Interviewer: The target is an NTP transferase domain-containing protein from Bacillota.

Target sequence: MTRLILLAAGASRRFGEQKLLASFEGKPLWRYAFEAAAQAAVPVTVVTCRGLLEGEGAAFSFQTVLVPEGQGMGASVAAGAGSALPGENLCFFVCDQPHLPGWGLRKFIQEFEASGRPLGRACAAGRYGSPTIFSAAFRAALMAFKGEEGGRSLFAGREGETWCQEVPSLWLRDYDVPW

Starting minibinder: SREEDIAALRQQVIDLANLRIKLASVREKARNNPGNPEFAEEARQLEKTIRMLLKDMRQIIGRLRQ

Predicted starting complex, target first:
Amino acid sequence: MTRLILLAAGASRRFGEQKLLASFEGKPLWRYAFEAAAQAAVPVTVVTCRGLLEGEGAAFSFQTVLVPEGQGMGASVAAGAGSALPGENLCFFVCDQPHLPGWGLRKFIQEFEASGRPLGRACAAGRYGSPTIFSAAFRAALMAFKGEEGGRSLFAGREGETWCQEVPSLWLRDYDVPW
Amino acid sequence: SREEDIAALRQQVIDLANLRIKLASVREKARNNPGNPEFAEEARQLEKTIRMLLKDMRQIIGRLRQ
Repeated sequence: MTRLILLAAGASRRFGEQKLLASFEGKPLWRYAFEAAAQAAVPVTVVTCRGLLEGEGAAFSFQTVLVPEGQGMGASVAAGAGSALPGENLCFFVCDQPHLPGWGLRKFIQEFEASGRPLGRACAAGRYGSPTIFSAAFRAALMAFKGEEGGRSLFAGREGETWCQEVPSLWLRDYDVPW
Repeated sequence: SREEDIAALRQQVIDLANLRIKLASVREKARNNPGNPEFAEEARQLEKTIRMLLKDMRQIIGRLRQ
């Protein structure tokens, strides 16, 4: 079984505007990831900060974990990992990839579980991206993350242990700047 | 910039070709496995992805024509 962890705390960008609150094609950017996560059919934790998305997960039946603003990706990963039950795989997804569909996220999790591999990630055209997924054995290591350390650091030297799912490059495109 | 748009468009042409190949394969699987709705669902999602990619490509092409 797998827990999906939405990383929604490190999204602050230029002009004081929170990137996740900006409109993308008529909908707030954060909502694409939330709707995709709701279709993944797994327990979901949202890691966010006070005043950003702290209340939005309730409508989706997501658990919410708060981190202080600006503490870095490592703290968000650690807090999200801390929300997982023992024995749960940990799937991390960023909230700025509006083109990755919920069907794709569900299939990524299911195929990782079937792979028997301890690590997994999405890739396209020689690039790696989100989502990433770690077996339950990595929970303690992920909980120890600090600073800007992201879950990507655990893949170094583990290429033979890593399942990679090839996805369309469009799915890995992050939204960086409002239109 | 114009250079960034050209590079993005080149990658999108590759992505589109790959998506069309994948869609054809999934459609064949759906025809050969009519009792498994997952193939038809996958085809529909690939069609949506292609539609979104074409929309983005049109926007880039529109910028390059200015």

All structures and binding effects here are model predictions, and experiments might show otherwise.

Is the Q12I variant a tighter or looser binder than the starting design?

Designer: Looser, by prediction. Binder Q12, on helix 1, only grazes target R173, yet isoleucine leaves the binding pose uncertain. So faint a contact hardly explains the loss.

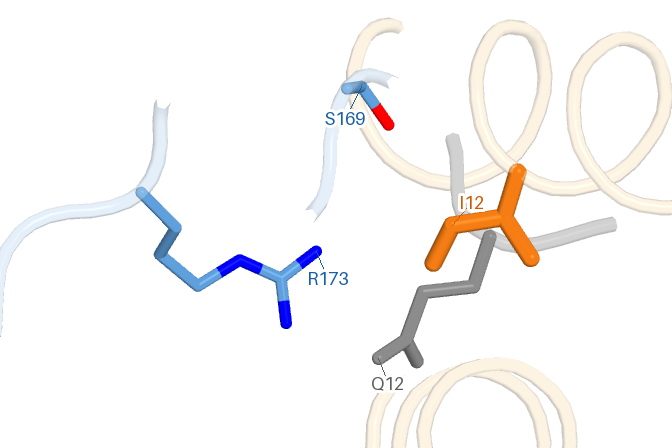
Q12I near target S169 and R173, with the old side chain gray, the new orange and target residues blue. These views use one predicted model apiece and draw its polar contacts as dashes; only those that persist from model to model count as bonds in the text.

Interviewer: Would K22W/T49N/D56Y outcompete the incumbent, still the starting design?

Designer: Yes, by a wide predicted margin, and it takes over. On helix 1, K22 has no steady contact, whereas tryptophan lies against target W103, P168 and W171. On helix 2, N49 keeps threonine's hydrogen bond to target W171, adds one to the H99 backbone, and packs against L170 instead of P168 and W171. Y56 trades a salt bridge with target R173 for packing against H99, L170 and R173, plus a hydrogen bond to H99. The pose also shifts, and no single mutation can be credited.

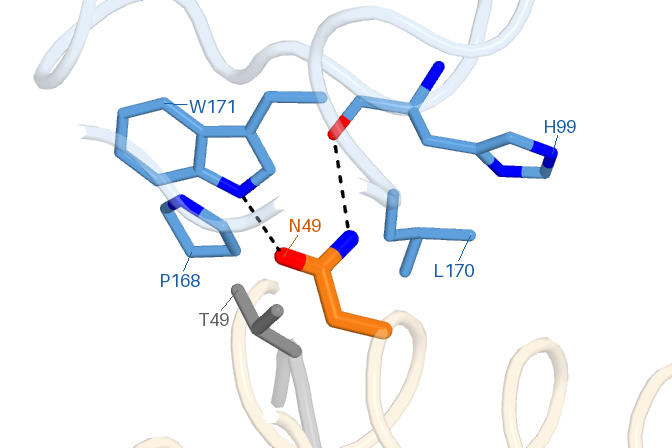
T49N with target H99, P168, L170 and W171.

Interviewer: Does D15S make the binder less effective?

Designer: Yes, much less in the prediction, with no reliable pose. D15 on helix 1 hydrogen-bonds to target S169; serine may be too short to replace it.

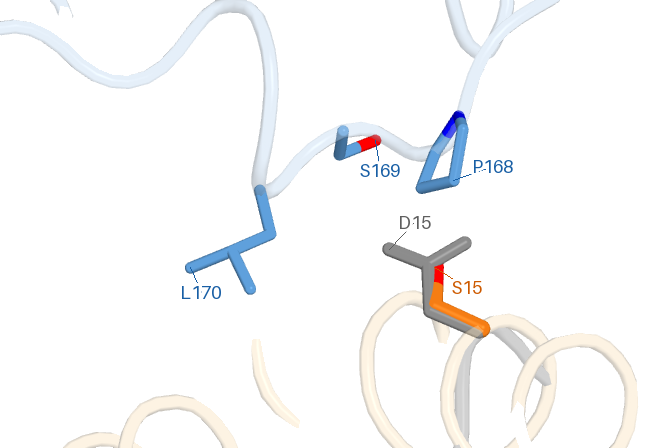
D15S, overlaid on the earlier pose, with target P168, S169 and L170.

Interviewer: Does W22V/Q45I/Y56D bind more tightly or more loosely than the incumbent?

Designer: Far more loosely, the model predicts, and its placement is uncertain. Both new aromatic rings go, along with helix 2's Q45, which touches target P101 and hydrogen-bonds to W103. Lost packing is a plausible cause, but the mutations can't be separated.

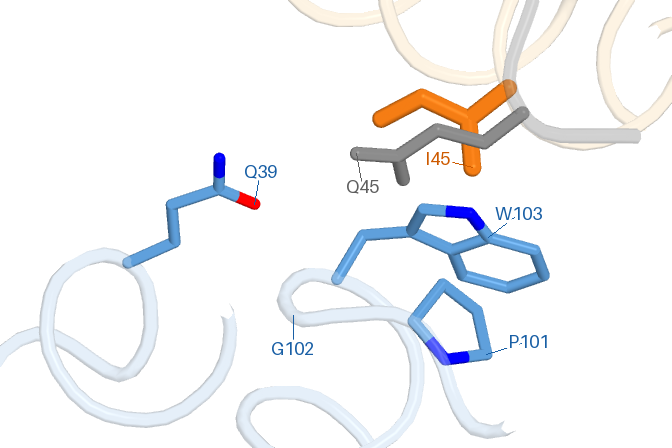
Q45I with target Q39, P101, G102 and W103.

Interviewer: Following N49Q, how does the binder compare?

Designer: Predicted binding is much worse, with no dependable pose. Glutamine keeps the amide but is longer, suggesting that bonding to target W171 and the H99 backbone requires asparagine's reach.

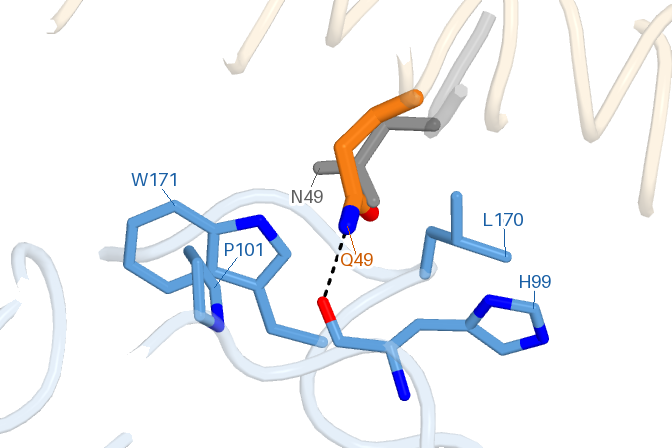
N49Q with target H99, P101, L170 and W171.

Interviewer: Is K48W tighter or looser?

Designer: Tighter in the model, and it becomes the incumbent. K48 on helix 2 just brushes target Y32, while tryptophan nestles against F24, Y32, P98 and H99. A broad ring probably suits this ring-rich patch better than a flexible, charged chain.

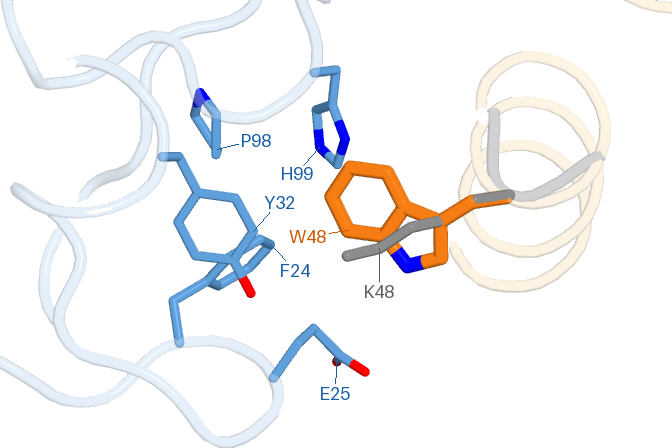
K48W with target F24, E25, Y32, P98 and H99.

Interviewer: Would I60L outcompete the incumbent?

Designer: Plausibly not; they look evenly matched in the prediction, so I60 stays. Neither side chain at this helix 2 position keeps contact with the target.

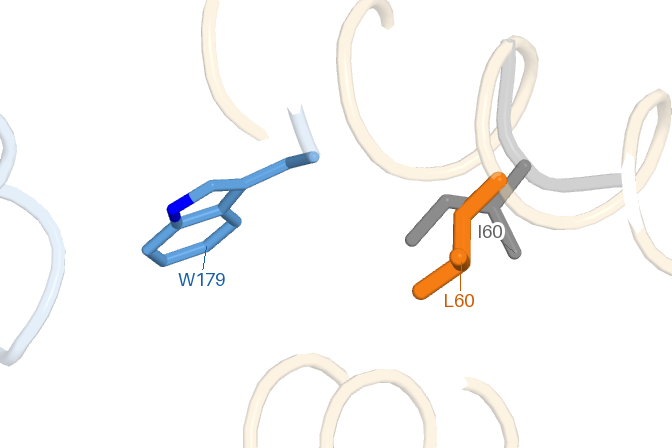
I60L with target W179.

Interviewer: Does N49V make binding less effective?

Designer: Yes, the computed loss is large and the pose unresolved. Valine's side chain cannot hydrogen-bond to target H99 or W171. Together with glutamine's result, this suggests both polarity and length matter.

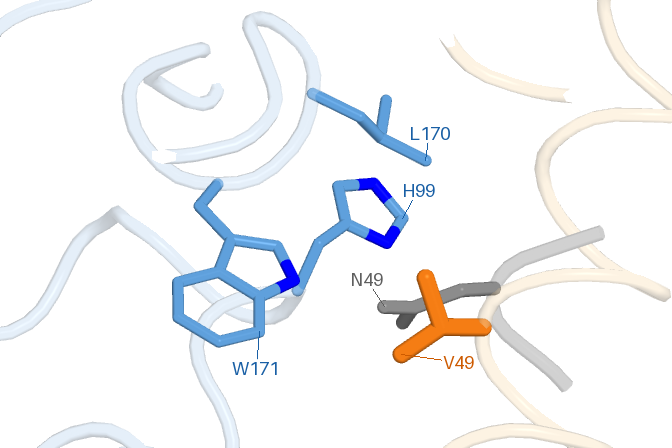
N49V with target H99, L170 and W171.

Interviewer: Does Y56T bind more tightly or more loosely?

Designer: Much more loosely, as modelled. Threonine hydrogen-bonds to target R173 but gives up tyrosine's packing and its bond to H99. Binder W48 also loses target F24. A small polar group apparently cannot replace the ring.

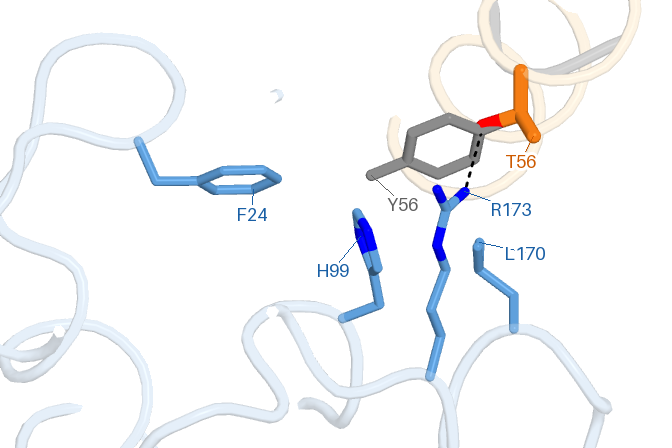
Y56T with target F24, H99, L170 and R173.

Interviewer: How does the binder compare after M52E?

Designer: It is predicted to bind far worse. M52 on helix 2 rests against target E25 and H99. Glutamate still touches H99 and hydrogen-bonds to it, but brings negative charge beside E25, while binder Y56 loses its own bond to H99. Repulsion and that lost bond probably outweigh the gain.

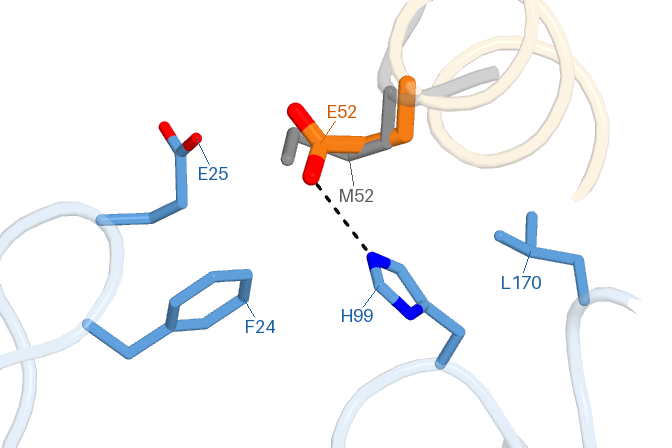
M52E with target F24, E25, H99 and L170.

Interviewer: Is K55R tighter or looser?

Designer: Neither; predicted affinity about matches the incumbent's, and K55 stays. Either positive side chain forms a salt bridge from helix 2 to target E25.

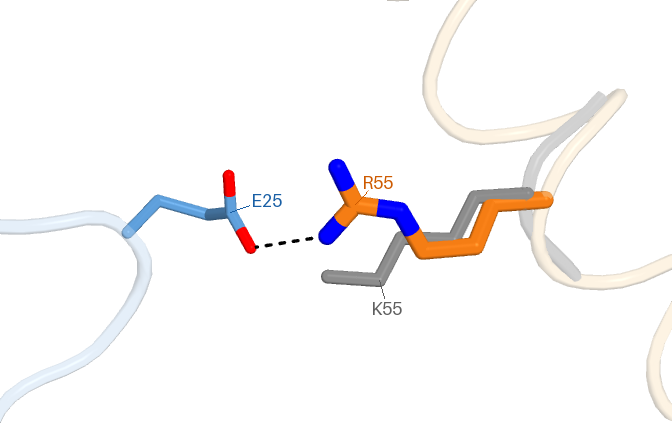
K55R with target E25.

Interviewer: Would D15K/K55F outcompete the incumbent?

Designer: No, it is expected to lose heavily, and no clear pose emerges. Phenylalanine removes the charge that pairs with target E25. Lysine reverses the charge at binder position 15, now only lightly touching target S169. Either or both could be responsible.

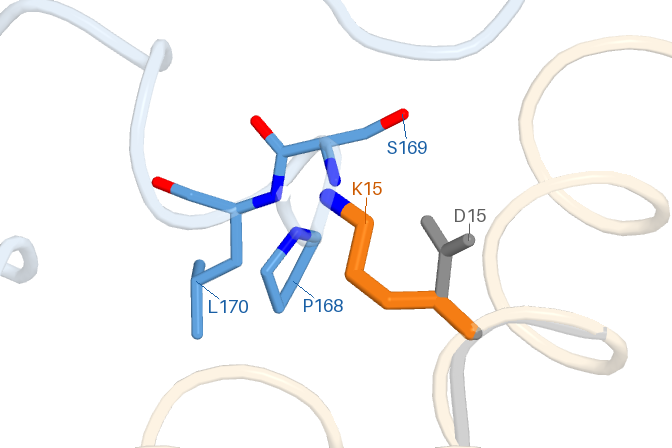
D15K, overlaid on the earlier pose, with target P168, S169 and L170.

Interviewer: Does L19F/Q45F make the binder less effective?

Designer: No, more effective by prediction, and it is the new incumbent. On helix 1, F19 keeps leucine's contact with target P168 and adds L170. F45 gives up glutamine's hydrogen bond to target W103 but spreads across H99, L100, P101 and W103. Binder E41 gains a hydrogen bond to target Q39. Broader nonpolar packing probably helps, though neither ring is tested alone.

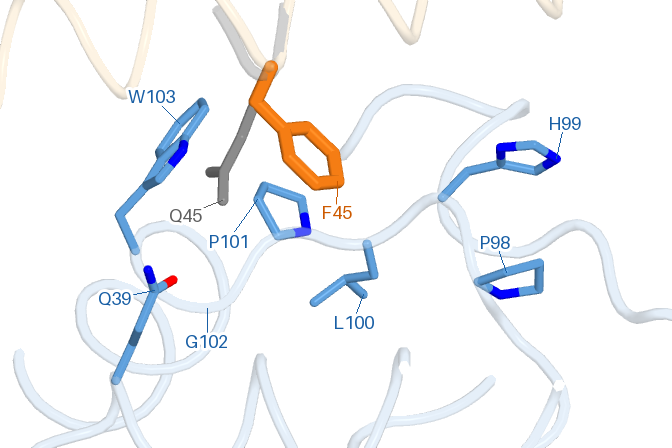
Q45F with target Q39, P98, H99, L100, P101, G102 and W103.

Interviewer: Does F45M/Y56F/R63A bind more tightly or more loosely?

Designer: More loosely, the model says. M45 retains only target P101 and W103. F56, lacking the hydroxyl, keeps target L170 and R173 but loses H99 and W179, which tyrosine also reaches in the incumbent. Binder E41's bond disappears too. Position 63 on helix 2 has no lasting contact either way, so the other mutations are likelier causes.

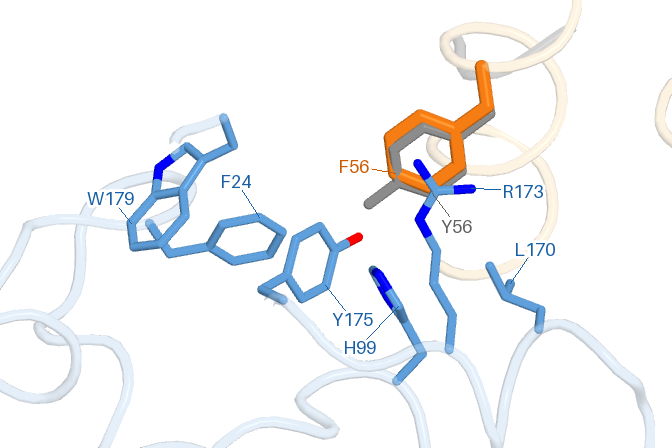
Y56F with target F24, H99, L170, R173, Y175 and W179.

Interviewer: Following F19W/F45V, how does it compare?

Designer: Computed binding is far worse, without a trustworthy pose. Tryptophan may crowd target P168 and L170, or valine may be too small to span H99 through W103.

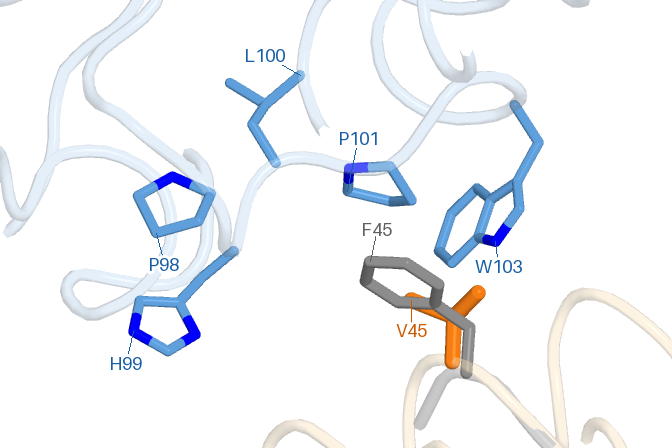
F45V with target P98, H99, L100, P101 and W103.

Interviewer: Is E42Q tighter or looser?

Designer: Neither, by prediction, and E42 stays. Both side chains lean from helix 2 onto target W103, so the charge seems dispensable. Binder E41's bond to target Q39 vanishes at no evident cost.

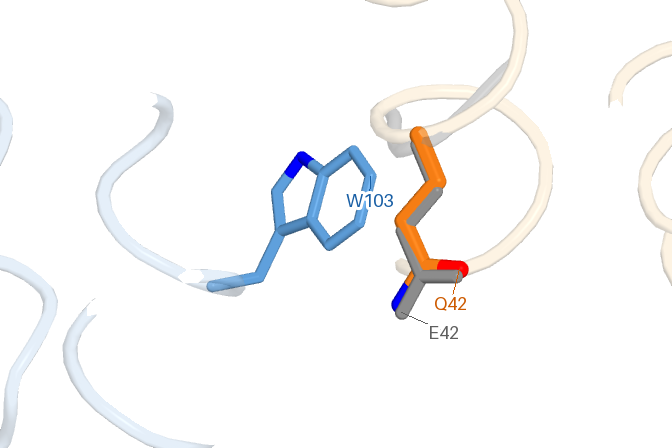
E42Q with target W103.

Interviewer: Would Q11D/Q12Y/F19L outcompete the incumbent?

Designer: Plausibly not; they are predicted to be about level, so the incumbent stays. On helix 1, D11 replaces a faint touch on target A125 with a salt bridge to R127, and Y12 turns one on R173 into a hydrogen bond. Binder D15 gains packing against target P168 and S169 and a bond to the S169 backbone. But L19 loses target L170 and only skims P168. Gains and losses may cancel.

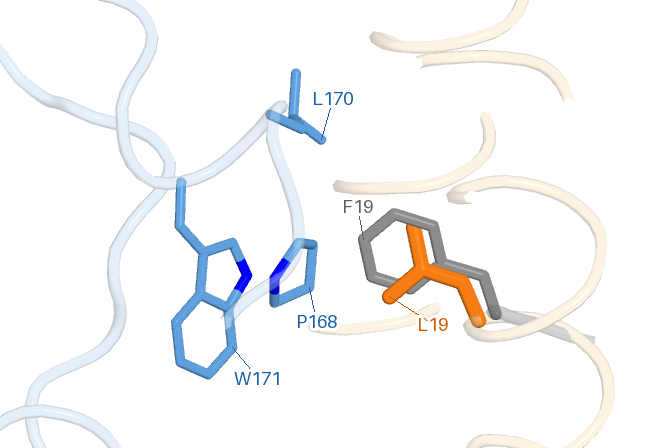
F19L with target P168, L170 and W171.

Interviewer: Which design is best overall?

Designer: The one carrying L19F/K22W/Q45F/K48W/T49N/D56Y, with a confidently modelled interface and far better predicted binding than the start.

Final sequence: SREEDIAALRQQVIDLANFRIWLASVREKARNNPGNPEFAEEARFLEWNIRMLLKYMRQIIGRLRQ

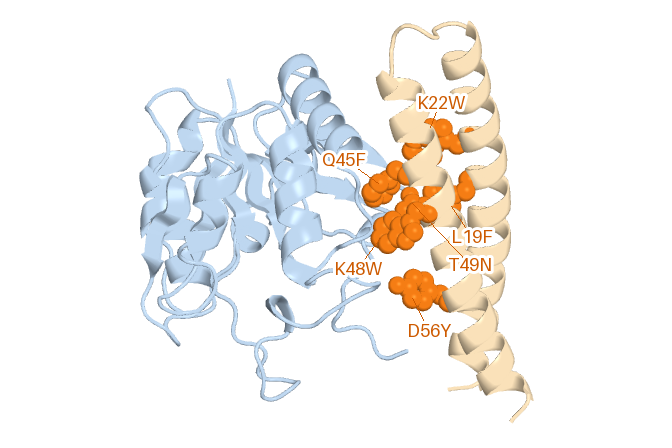
The final complex, with the target pale blue, the binder pale orange and side chains that differ from the start as orange spheres.

Interviewer: What does this target want from a binder?

Designer: The predictions favor aromatic packing around well-placed hydrogen bonds. The best single-mutation evidence supports binder W48 against target F24, Y32, P98 and H99; N49 bonding to target W171 and the H99 backbone; and Y56 against target H99, L170 and R173. Binder W22 and F45, both touching target W103, and F19 by target P168 and L170 are supported only in combination, F19 least clearly.

Near target E25, the predictions favor neutral methionine at binder position 52 and lysine or arginine at 55. They also favor keeping binder D15. They argue against negative charge at 52, a longer or nonpolar replacement at 49, isoleucine at 12, and shrinking the rings at 22, 45 or 56.